User: The target is a DUF86 domain-containing protein from the Parcubacteria group.

Target sequence: MKDNNVYIDLIIAACKKISEYITGLDESAFLKQSIVQSAVLMQLQIVGEIAKKLDEKTTSKIDAPWKMIVGLRNLISHDYFALELGTIWKIAAADIPDLEEKLHAYLKTLGTSYVPPFGDTTPLME

Starting minibinder sequence: SREELVKKLAEKYGLPENIVALAVASAVASKIQPEFASLLETEEDVKEFLKFMLGDVSDEEAKKFYEILKELAQ

The two are predicted to dock like this:
């Protein structure tokens, strides 16, 4: 029974890894690099598995294709060879950045309950 | 074989092989995971799924995809 905000952070982490793996690639290059394809597929499965754990209260507040994200994980885990790599590229290059942006926006709506642990030395002793 | 099944269904329904390959994979996933099957219960569900996976797909292609799912489910 983990906090759904922890699940959101884990999905964001997976999205960032996908973006990192494809950095500097176009679709043509992605189609030629089986190691990158495998790494992206692994992270997409993680996204879908964690998304499945989110409750409806949380998913209803985030305009993302949650059922499709979970469905993609099911397809990858059982028959990823039947998936067209162009579809995987589109999801990784367009849908994943869009998802990450929406997740960041959601966390921002939580207001004062979401405070970064470190980084900025803003004056806390005003 | 999976490849031969995809070719037969593509010819039978007049669909591109990539769409049929996705239908066959979806049918297998539906048999393994009841949760996945609920994603594709209606023709409208299929249309939304195909829009996500493949982008622009005609209503006729979505209907044929749905018919393939029903045929494979027996």
């Amino acid at each position: 029974m983990k906090d759904n905000n922890v699940y959101i952070d884990l999905i964001i982490a997976a999205c960032k890894k996908i973006s990192e793996y494809i950095t500097g690639l176009d679709e043509s290059a992605f189609l030629k690099q089986s190691i990158v394809q495998s790494a992206v597929l692994m992270q997409l499965q993680i996204v879908g598995e964690i998304a499945k754990k989110l409750d409806e209260k949380t998913t209803s507040k985030i305009d993302a294709p949650w059922k499709m994200i979970v469905g993609l994980r099911n397809l990858i885990s059982h028959d990823y060879f039947a998936l067209e790599l162009g579809t995987i590229w589109k999801i990784a290059a367009a849908d994943i950045p869009d998802l990450e942006e929406k997740l960041h926006a959601y966390l921002k709506t939580l207001g004062t309950s979401y405070v970064p642990p470190f980084g900025d030395t803003t004056p806390l002793m005003e | 074989s999976r490849e031969e099944l995809v070719k037969k269904l593509a010819e039978k329904y007049g669909l591109p092989e990539n769409i049929v390959a996705l239908a066959v994979a979806s049918a297998v996933a539906s048999k393994i995971q009841p949760e996945f099957a609920s994603l594709l219960e209606t023709e409208e569900d299929v249309k939304e799924f195909l829009k996500f996976m493949l982008g622009d797909v005609s209503d006729e292609e979505a209907k044929k995809f749905y018919e393939i799912l029903k045929e494979l489910a027996q």

All structures here, and all verdicts on whether binding rises, falls or holds, are computed rather than measured.

Binder Ala29, in helix 2, only grazes target Leu75. Does Ala29Val make the binder less sticky toward the target?

Reply: No, it is predicted to become stickier. Val29 rests against target Asn74 and Leu75, although binder Glu35 loses its packing against target Lys52. The larger side chain probably fills space that alanine leaves open. This mutant becomes the parent sequence, the best design so far and the base for further edits.

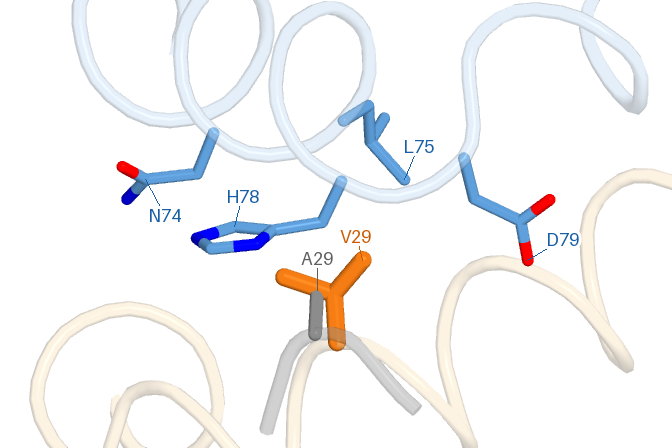
Ala29Val is shown with the old side chain in gray, the new one in orange, and target Asn74, Leu75, His78 and Asp79 in blue. The close-ups each come from a single predicted structure, whose polar contacts are dashed; a bond that most other predictions lack is treated as absent in the text.

User: Binder Glu35 in helix 3 lightly touches target Lys52 and Asn74, and binder Glu48 in helix 4 brushes target Met68. True or false: Glu35Met/Glu48Gln strengthens binding.

Reply: False; predicted binding gets weaker, and the mutant has no reliable placement on the target. Removing two negative charges, one near target Lys52, may cost electrostatic attraction, but neither edit can be blamed alone. Both are dropped.

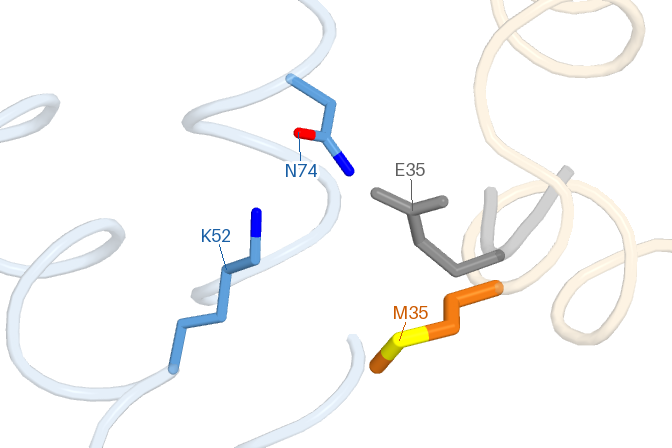
Glu35Met is shown beside target Lys52 and Asn74.

User: In binder helix 2, Ala21 just reaches target Ala82, and Ile32 just reaches target His78. Explain what Ala21Lys/Ile32Glu does to binding.

Reply: It enhances predicted binding. Glu32 hydrogen-bonds to target His78, Lys21 skims target Phe81 and Ala82, and binder Val29 loses its packing against target Leu75. A polar partner may suit the histidine better than isoleucine does, though either edit could contribute. Both join the parent sequence.

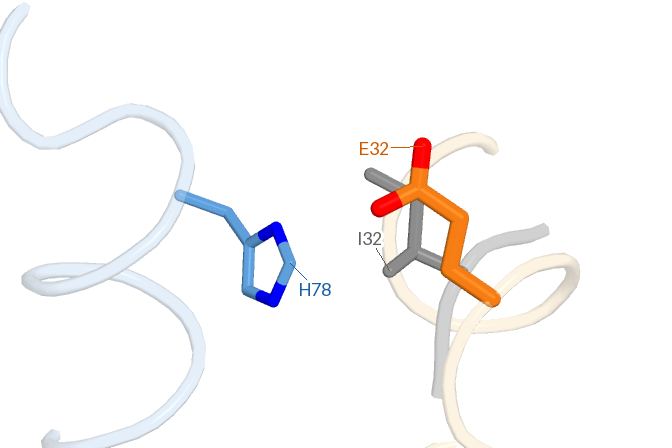
Ile32Glu is shown with target His78.

User: Binder Arg2 in helix 1 forms a salt bridge with target Asp79, while binder Ala25 in helix 2 grazes target Leu75, Asp79 and Ala82. With Arg2Tyr/Ala25Phe, does the binder become less sticky?

Reply: No, it is predicted to be about equally sticky. Tyr2 finds no lasting contact, while Phe25 spreads across target Leu75, His78, Asp79, Ala82 and Leu83. Elsewhere, binder Val29, Phe52 and Met53 gain packing, binder Asn18 and Leu39 lose some, and binder Glu35 loses a salt bridge to target Lys52. The gains and losses may cancel. The parent sequence stays.

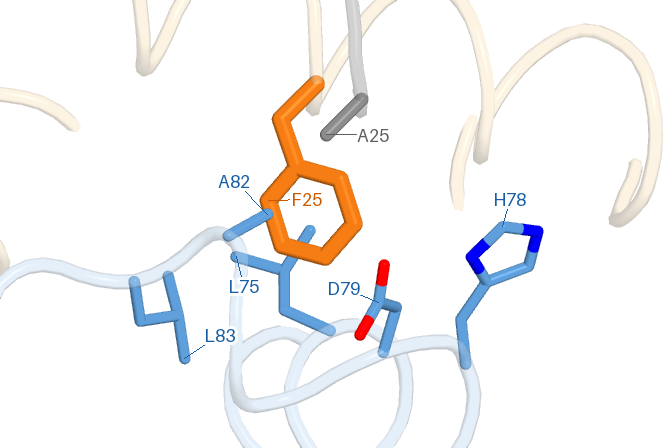
Ala25Phe is shown among target Leu75, His78, Asp79, Ala82 and Leu83.

User: Binder Met53 in helix 4 lies against target Leu72 and Leu75 and makes a backbone hydrogen bond to target Thr87. True or false: Met53Gln strengthens binding.

Reply: False; modelled binding gets far weaker, with no dependable bound arrangement. Glutamine is about as long as methionine, so the likely problem is burying a polar amide against leucines that cannot hydrogen-bond to it. Met53 stays.

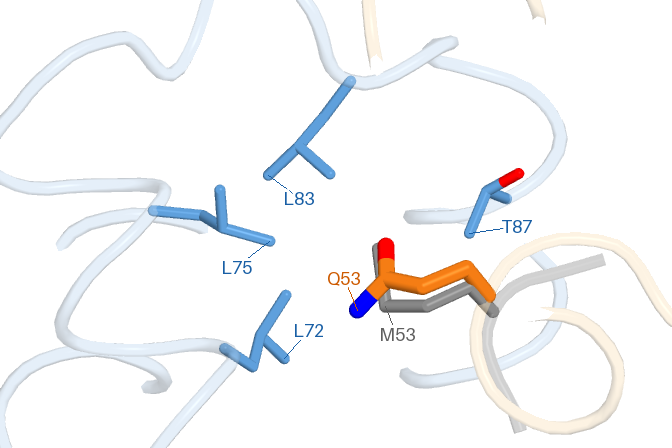
Met53Gln is shown with target Leu72, Leu75, Leu83 and Thr87.

User: Binder Gln33, in a loop, leans on target Asn74, and binder Met53 covers those same leucines. Explain what Gln33Asn/Met53Asp does to binding.

Reply: It greatly impairs predicted binding, and the binder's position becomes uncertain. A short, charged aspartate probably suits the leucine patch poorly, in line with Met53Gln, although shortening residue 33 may also matter. Neither edit is kept.

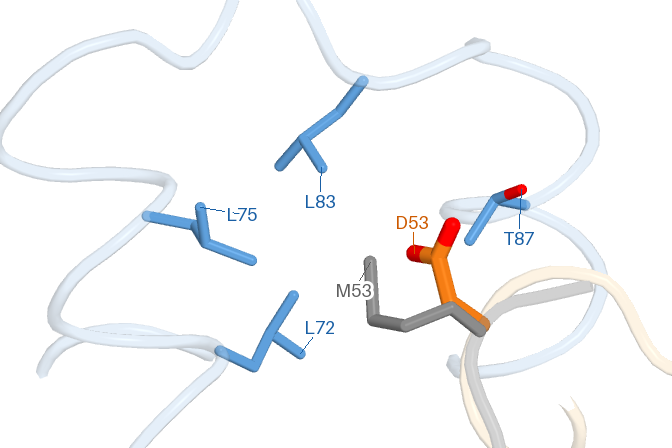
Met53Asp, with the mutant laid onto the earlier design's pose, is shown near target Leu72, Leu75, Leu83 and Thr87.

User: Binder Arg2 pairs with target Asp79. Does Arg2Asn make the binder less sticky?

Reply: Yes, it is predicted to be less sticky. Asn2 makes no persistent contact, probably because it lacks both the reach and the charge for the salt bridge. This suggests that Phe25 offsets a real loss in Arg2Tyr/Ala25Phe. The parent sequence keeps Arg2.

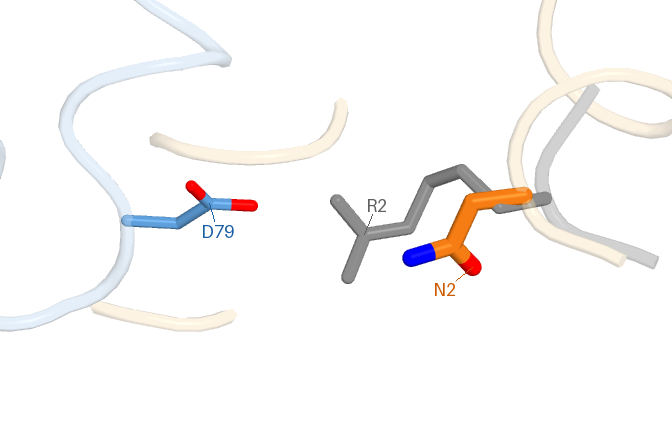
Arg2Asn is shown with target Asp79.

User: Binder Phe52 in helix 4 nestles among target Pro65, Met68, Leu72 and Ile91, with a backbone hydrogen bond to target Lys90. Binder Arg2 still bridges to target Asp79. True or false: Arg2Asn/Phe52Val strengthens binding.

Reply: False; computed binding gets far weaker, and no trustworthy complex emerges. The drop exceeds that of Arg2Asn alone, which points to an added cost from Phe52Val. Valine is hydrophobic but probably too small to cover the surface under the ring. Both edits are discarded.

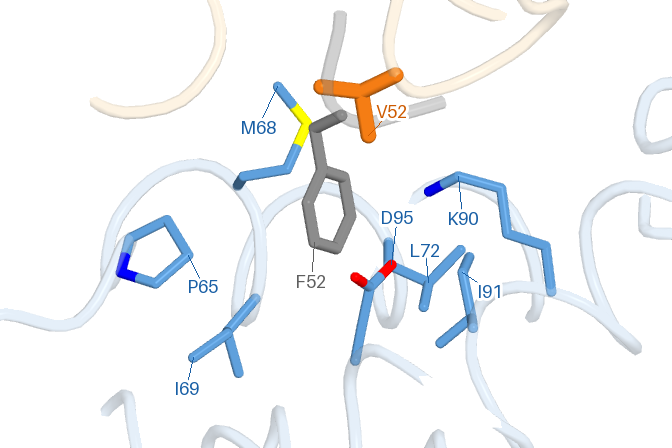
Phe52Val is shown with target residues including Pro65, Met68, Leu72, Lys90 and Ile91.

User: Binder Val29 now rests on target His78, and binder Glu35 has a salt bridge to target Lys52 and a hydrogen bond to target Asn74. Explain what Val29Thr/Glu35Asp does to binding.

Reply: It leaves predicted binding essentially unchanged. Thr29 sits against target Asn74, while Asp35 keeps the salt bridge without the hydrogen bond. Preserving the branched shape at 29 and the charge at 35 is plausibly enough. The parent sequence stands.

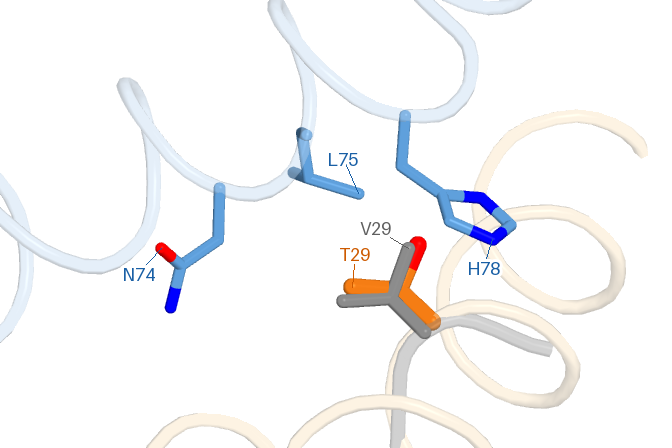
Val29Thr is shown beside target Asn74, Leu75 and His78.

User: Binder Phe49 in helix 4 presses against target Met68 and Leu75. With Phe49Asn, does the binder become less sticky?

Reply: Yes, it is predicted to be far less sticky, and it cannot be placed with confidence. A small polar side chain probably leaves this hydrophobic surface uncovered, and it may also unsettle the binder's own packing. Phe49 is retained.

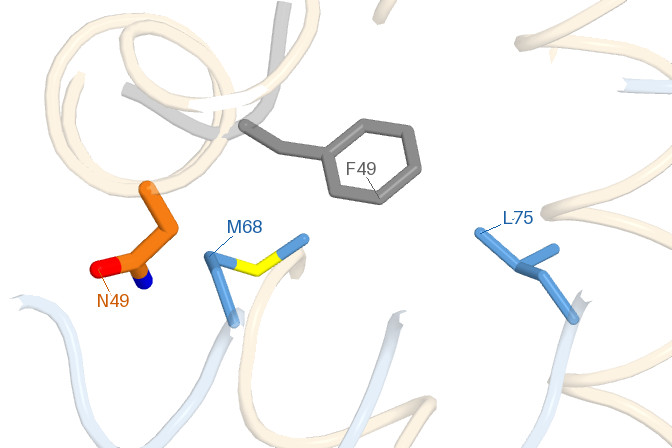
Phe49Asn is shown with target Met68 and Leu75.

User: Binder Leu22 in helix 2 brushes target Leu75, Ala82 and Leu83, and binder Leu39 in helix 3 lies against target Lys67 and Met68. True or false: Leu22Tyr/Leu39Phe strengthens binding.

Reply: False; binding is expected to be far weaker, and the bound arrangement is unclear. One or both rings may be too bulky for spaces that fit leucine, but there are no reliable contacts to tell which. Both leucines stay.

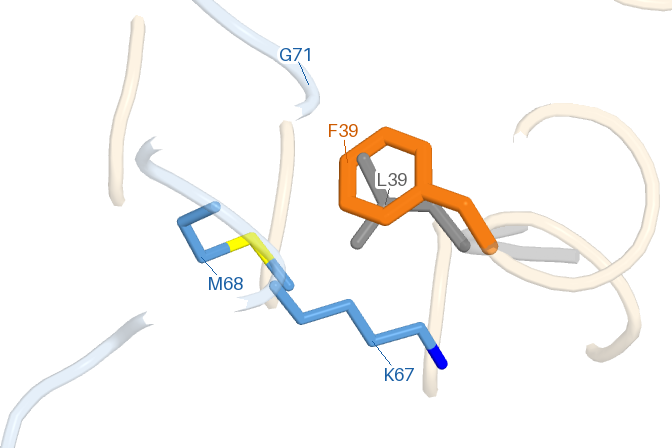
Leu39Phe is shown near target Lys67, Met68 and Gly71.

User: With binder Leu39 still against target Lys67 and Met68, explain what Leu39Glu does to binding.

Reply: It severely impairs modelled binding, leaving no convincing fit to the target. A nearby lysine does not guarantee a useful salt bridge. Leucine probably uses the hydrocarbon part of target Lys67 together with Met68, a surface poorly suited to a carboxylate. The edit is dropped.

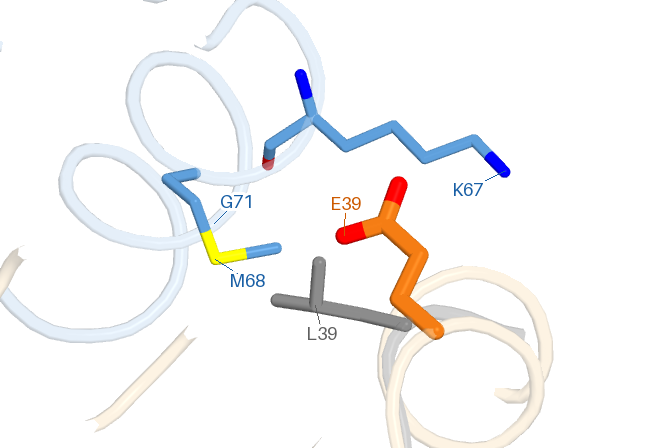
Leu39Glu is shown with target Lys67, Met68 and Gly71.

User: Binder Asn18 in helix 2 leans on target Glu84, and binder Glu35 engages target Lys52 and Asn74. Does Asn18Ala/Glu35Tyr make the binder less sticky?

Reply: Yes, less sticky in the prediction. Ala18 still meets target Glu84, but Tyr35 trades the salt bridge and hydrogen bond for packing against target Val70, and binder Leu39 loses its hold on target Met68. The missing charge at 35 is a plausible cause, as in Glu35Met/Glu48Gln, though neither mutant isolates it. The parent sequence is unchanged.

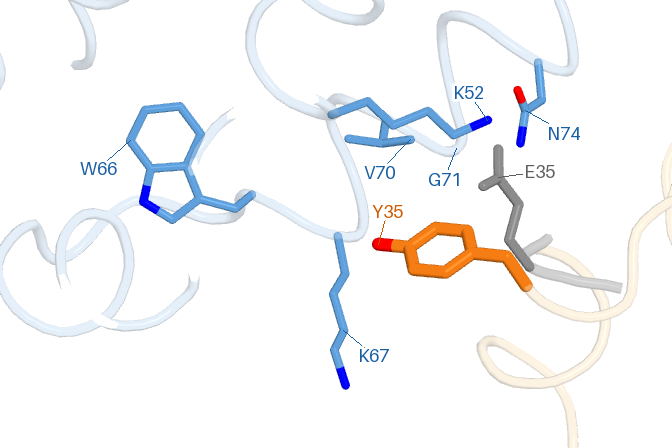
Glu35Tyr is shown with target residues including Lys52, Val70 and Asn74.

User: Binder Ala25 skims target Leu75, Asp79 and Ala82, and binder Leu54 in helix 4 just reaches target Thr87. True or false: Ala25Asp/Leu54Val strengthens binding.

Reply: False; predicted binding gets weaker. Asp25 settles against target Ala82, and Val54 still only grazes target Thr87, so the contacts alone do not explain the loss. Asp25 may be repelled by target Asp79, or the branched valine may destabilize its helix. Neither edit is kept.

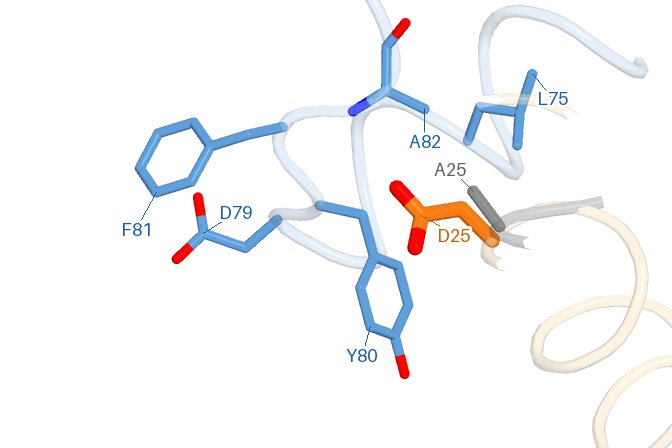
Ala25Asp is shown with target residues including Leu75, Asp79 and Ala82.

User: Binder Glu35 bonds with target Lys52 and Asn74, and binder Phe52 sits among target Pro65, Met68, Leu72 and Ile91. Explain what Glu35Asp/Phe52Trp does to binding.

Reply: It enhances computed binding. Asp35 retains only the salt bridge. Trp52 contacts target Met68, Leu72 and Ile91 and keeps the backbone hydrogen bond to target Lys90, while binder Met53 loses its packing against target Leu75. No new partner accounts for the gain. The broader ring may cover the patch more fully, but neither edit appears alone. Both enter the parent sequence.

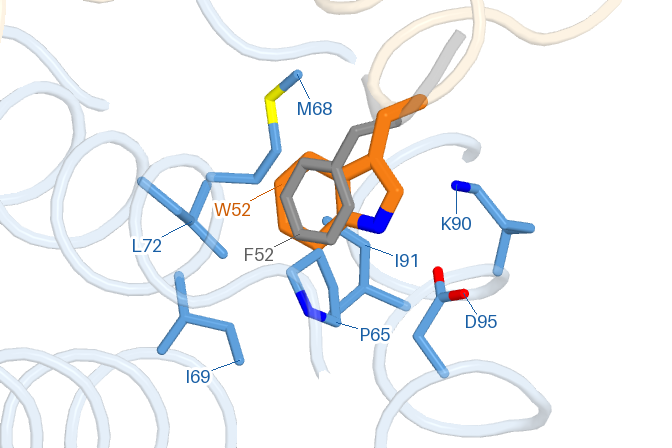
Phe52Trp is shown with target residues including Pro65, Met68, Leu72, Lys90 and Ile91.

User: Binder Asn18 rests against target Glu84, while binder Asp56, in a loop, has no consistent target contact. With Asn18Ser/Asp56Arg, does the binder become less sticky?

Reply: No, it is predicted to become stickier. Ser18 still meets target Glu84, and Arg56 finds no stable partner, so the contacts leave the gain unexplained. Reversing the charge at 56 might improve longer-range electrostatics. This mutant becomes the parent sequence.

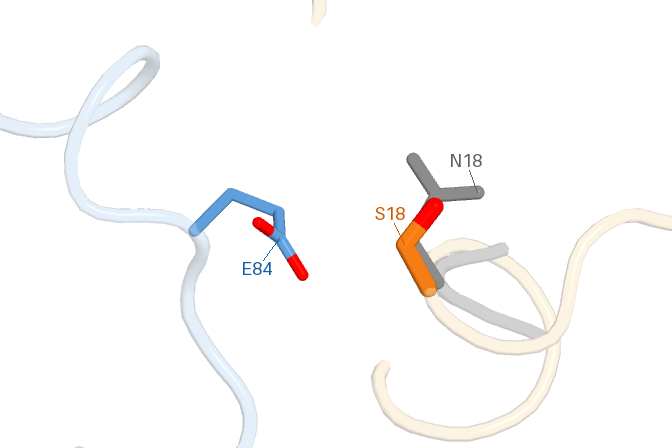
Asn18Ser is shown beside target Glu84.

User: Which design comes out best overall?

Reply: The one carrying Asn18Ser/Ala21Lys/Ala29Val/Ile32Glu/Glu35Asp/Phe52Trp/Asp56Arg. It is predicted to bind far better than the starting design, with a confidently modelled interface.

Final sequence: SREELVKKLAEKYGLPESIVKLAVASAVVSKEQPDFASLLETEEDVKEFLKWMLGRVSDEEAKKFYEILKELAQ

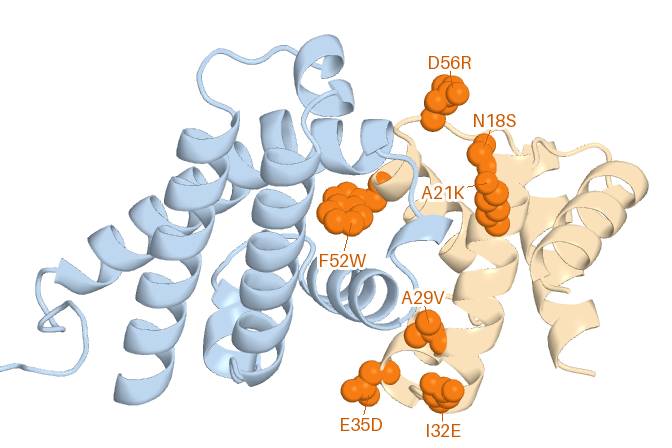
The final complex is shown with the target in pale blue, the binder in pale orange, and the side chains that differ from the start as orange spheres.

User: What does this target want from a binder?

Reply: The predictions favor a hydrophobic center. Binder Phe49 covers target Met68 and Leu75, binder Met53 meets target Leu72, and binder Leu39 lies against target Lys67 and Met68. Position 52 favors a large aromatic ring, and in the final design Trp52 spans target Pro65, Met68, Ile69, Leu72 and Ile91. Binder Phe36 also covers target Gly71 and Leu75, though no edit tests it.

Around that center, the predictions favor complementary charges, with arginine at binder position 2 for target Asp79 and either acidic residue at 35 for target Lys52. Valine is preferred to alanine at binder position 29. Binder Lys21 with Glu32, and Ser18 with Arg56, are supported only as pairs.

The predictions argue against polar replacements at binder positions 39, 49 and 53, shrinking residue 52, and giving up a salt bridge without compensation. Less certainly, since the evidence comes from paired edits, they also disfavor aromatic rings at binder positions 22 and 39 and an acid at 25 beside target Asp79.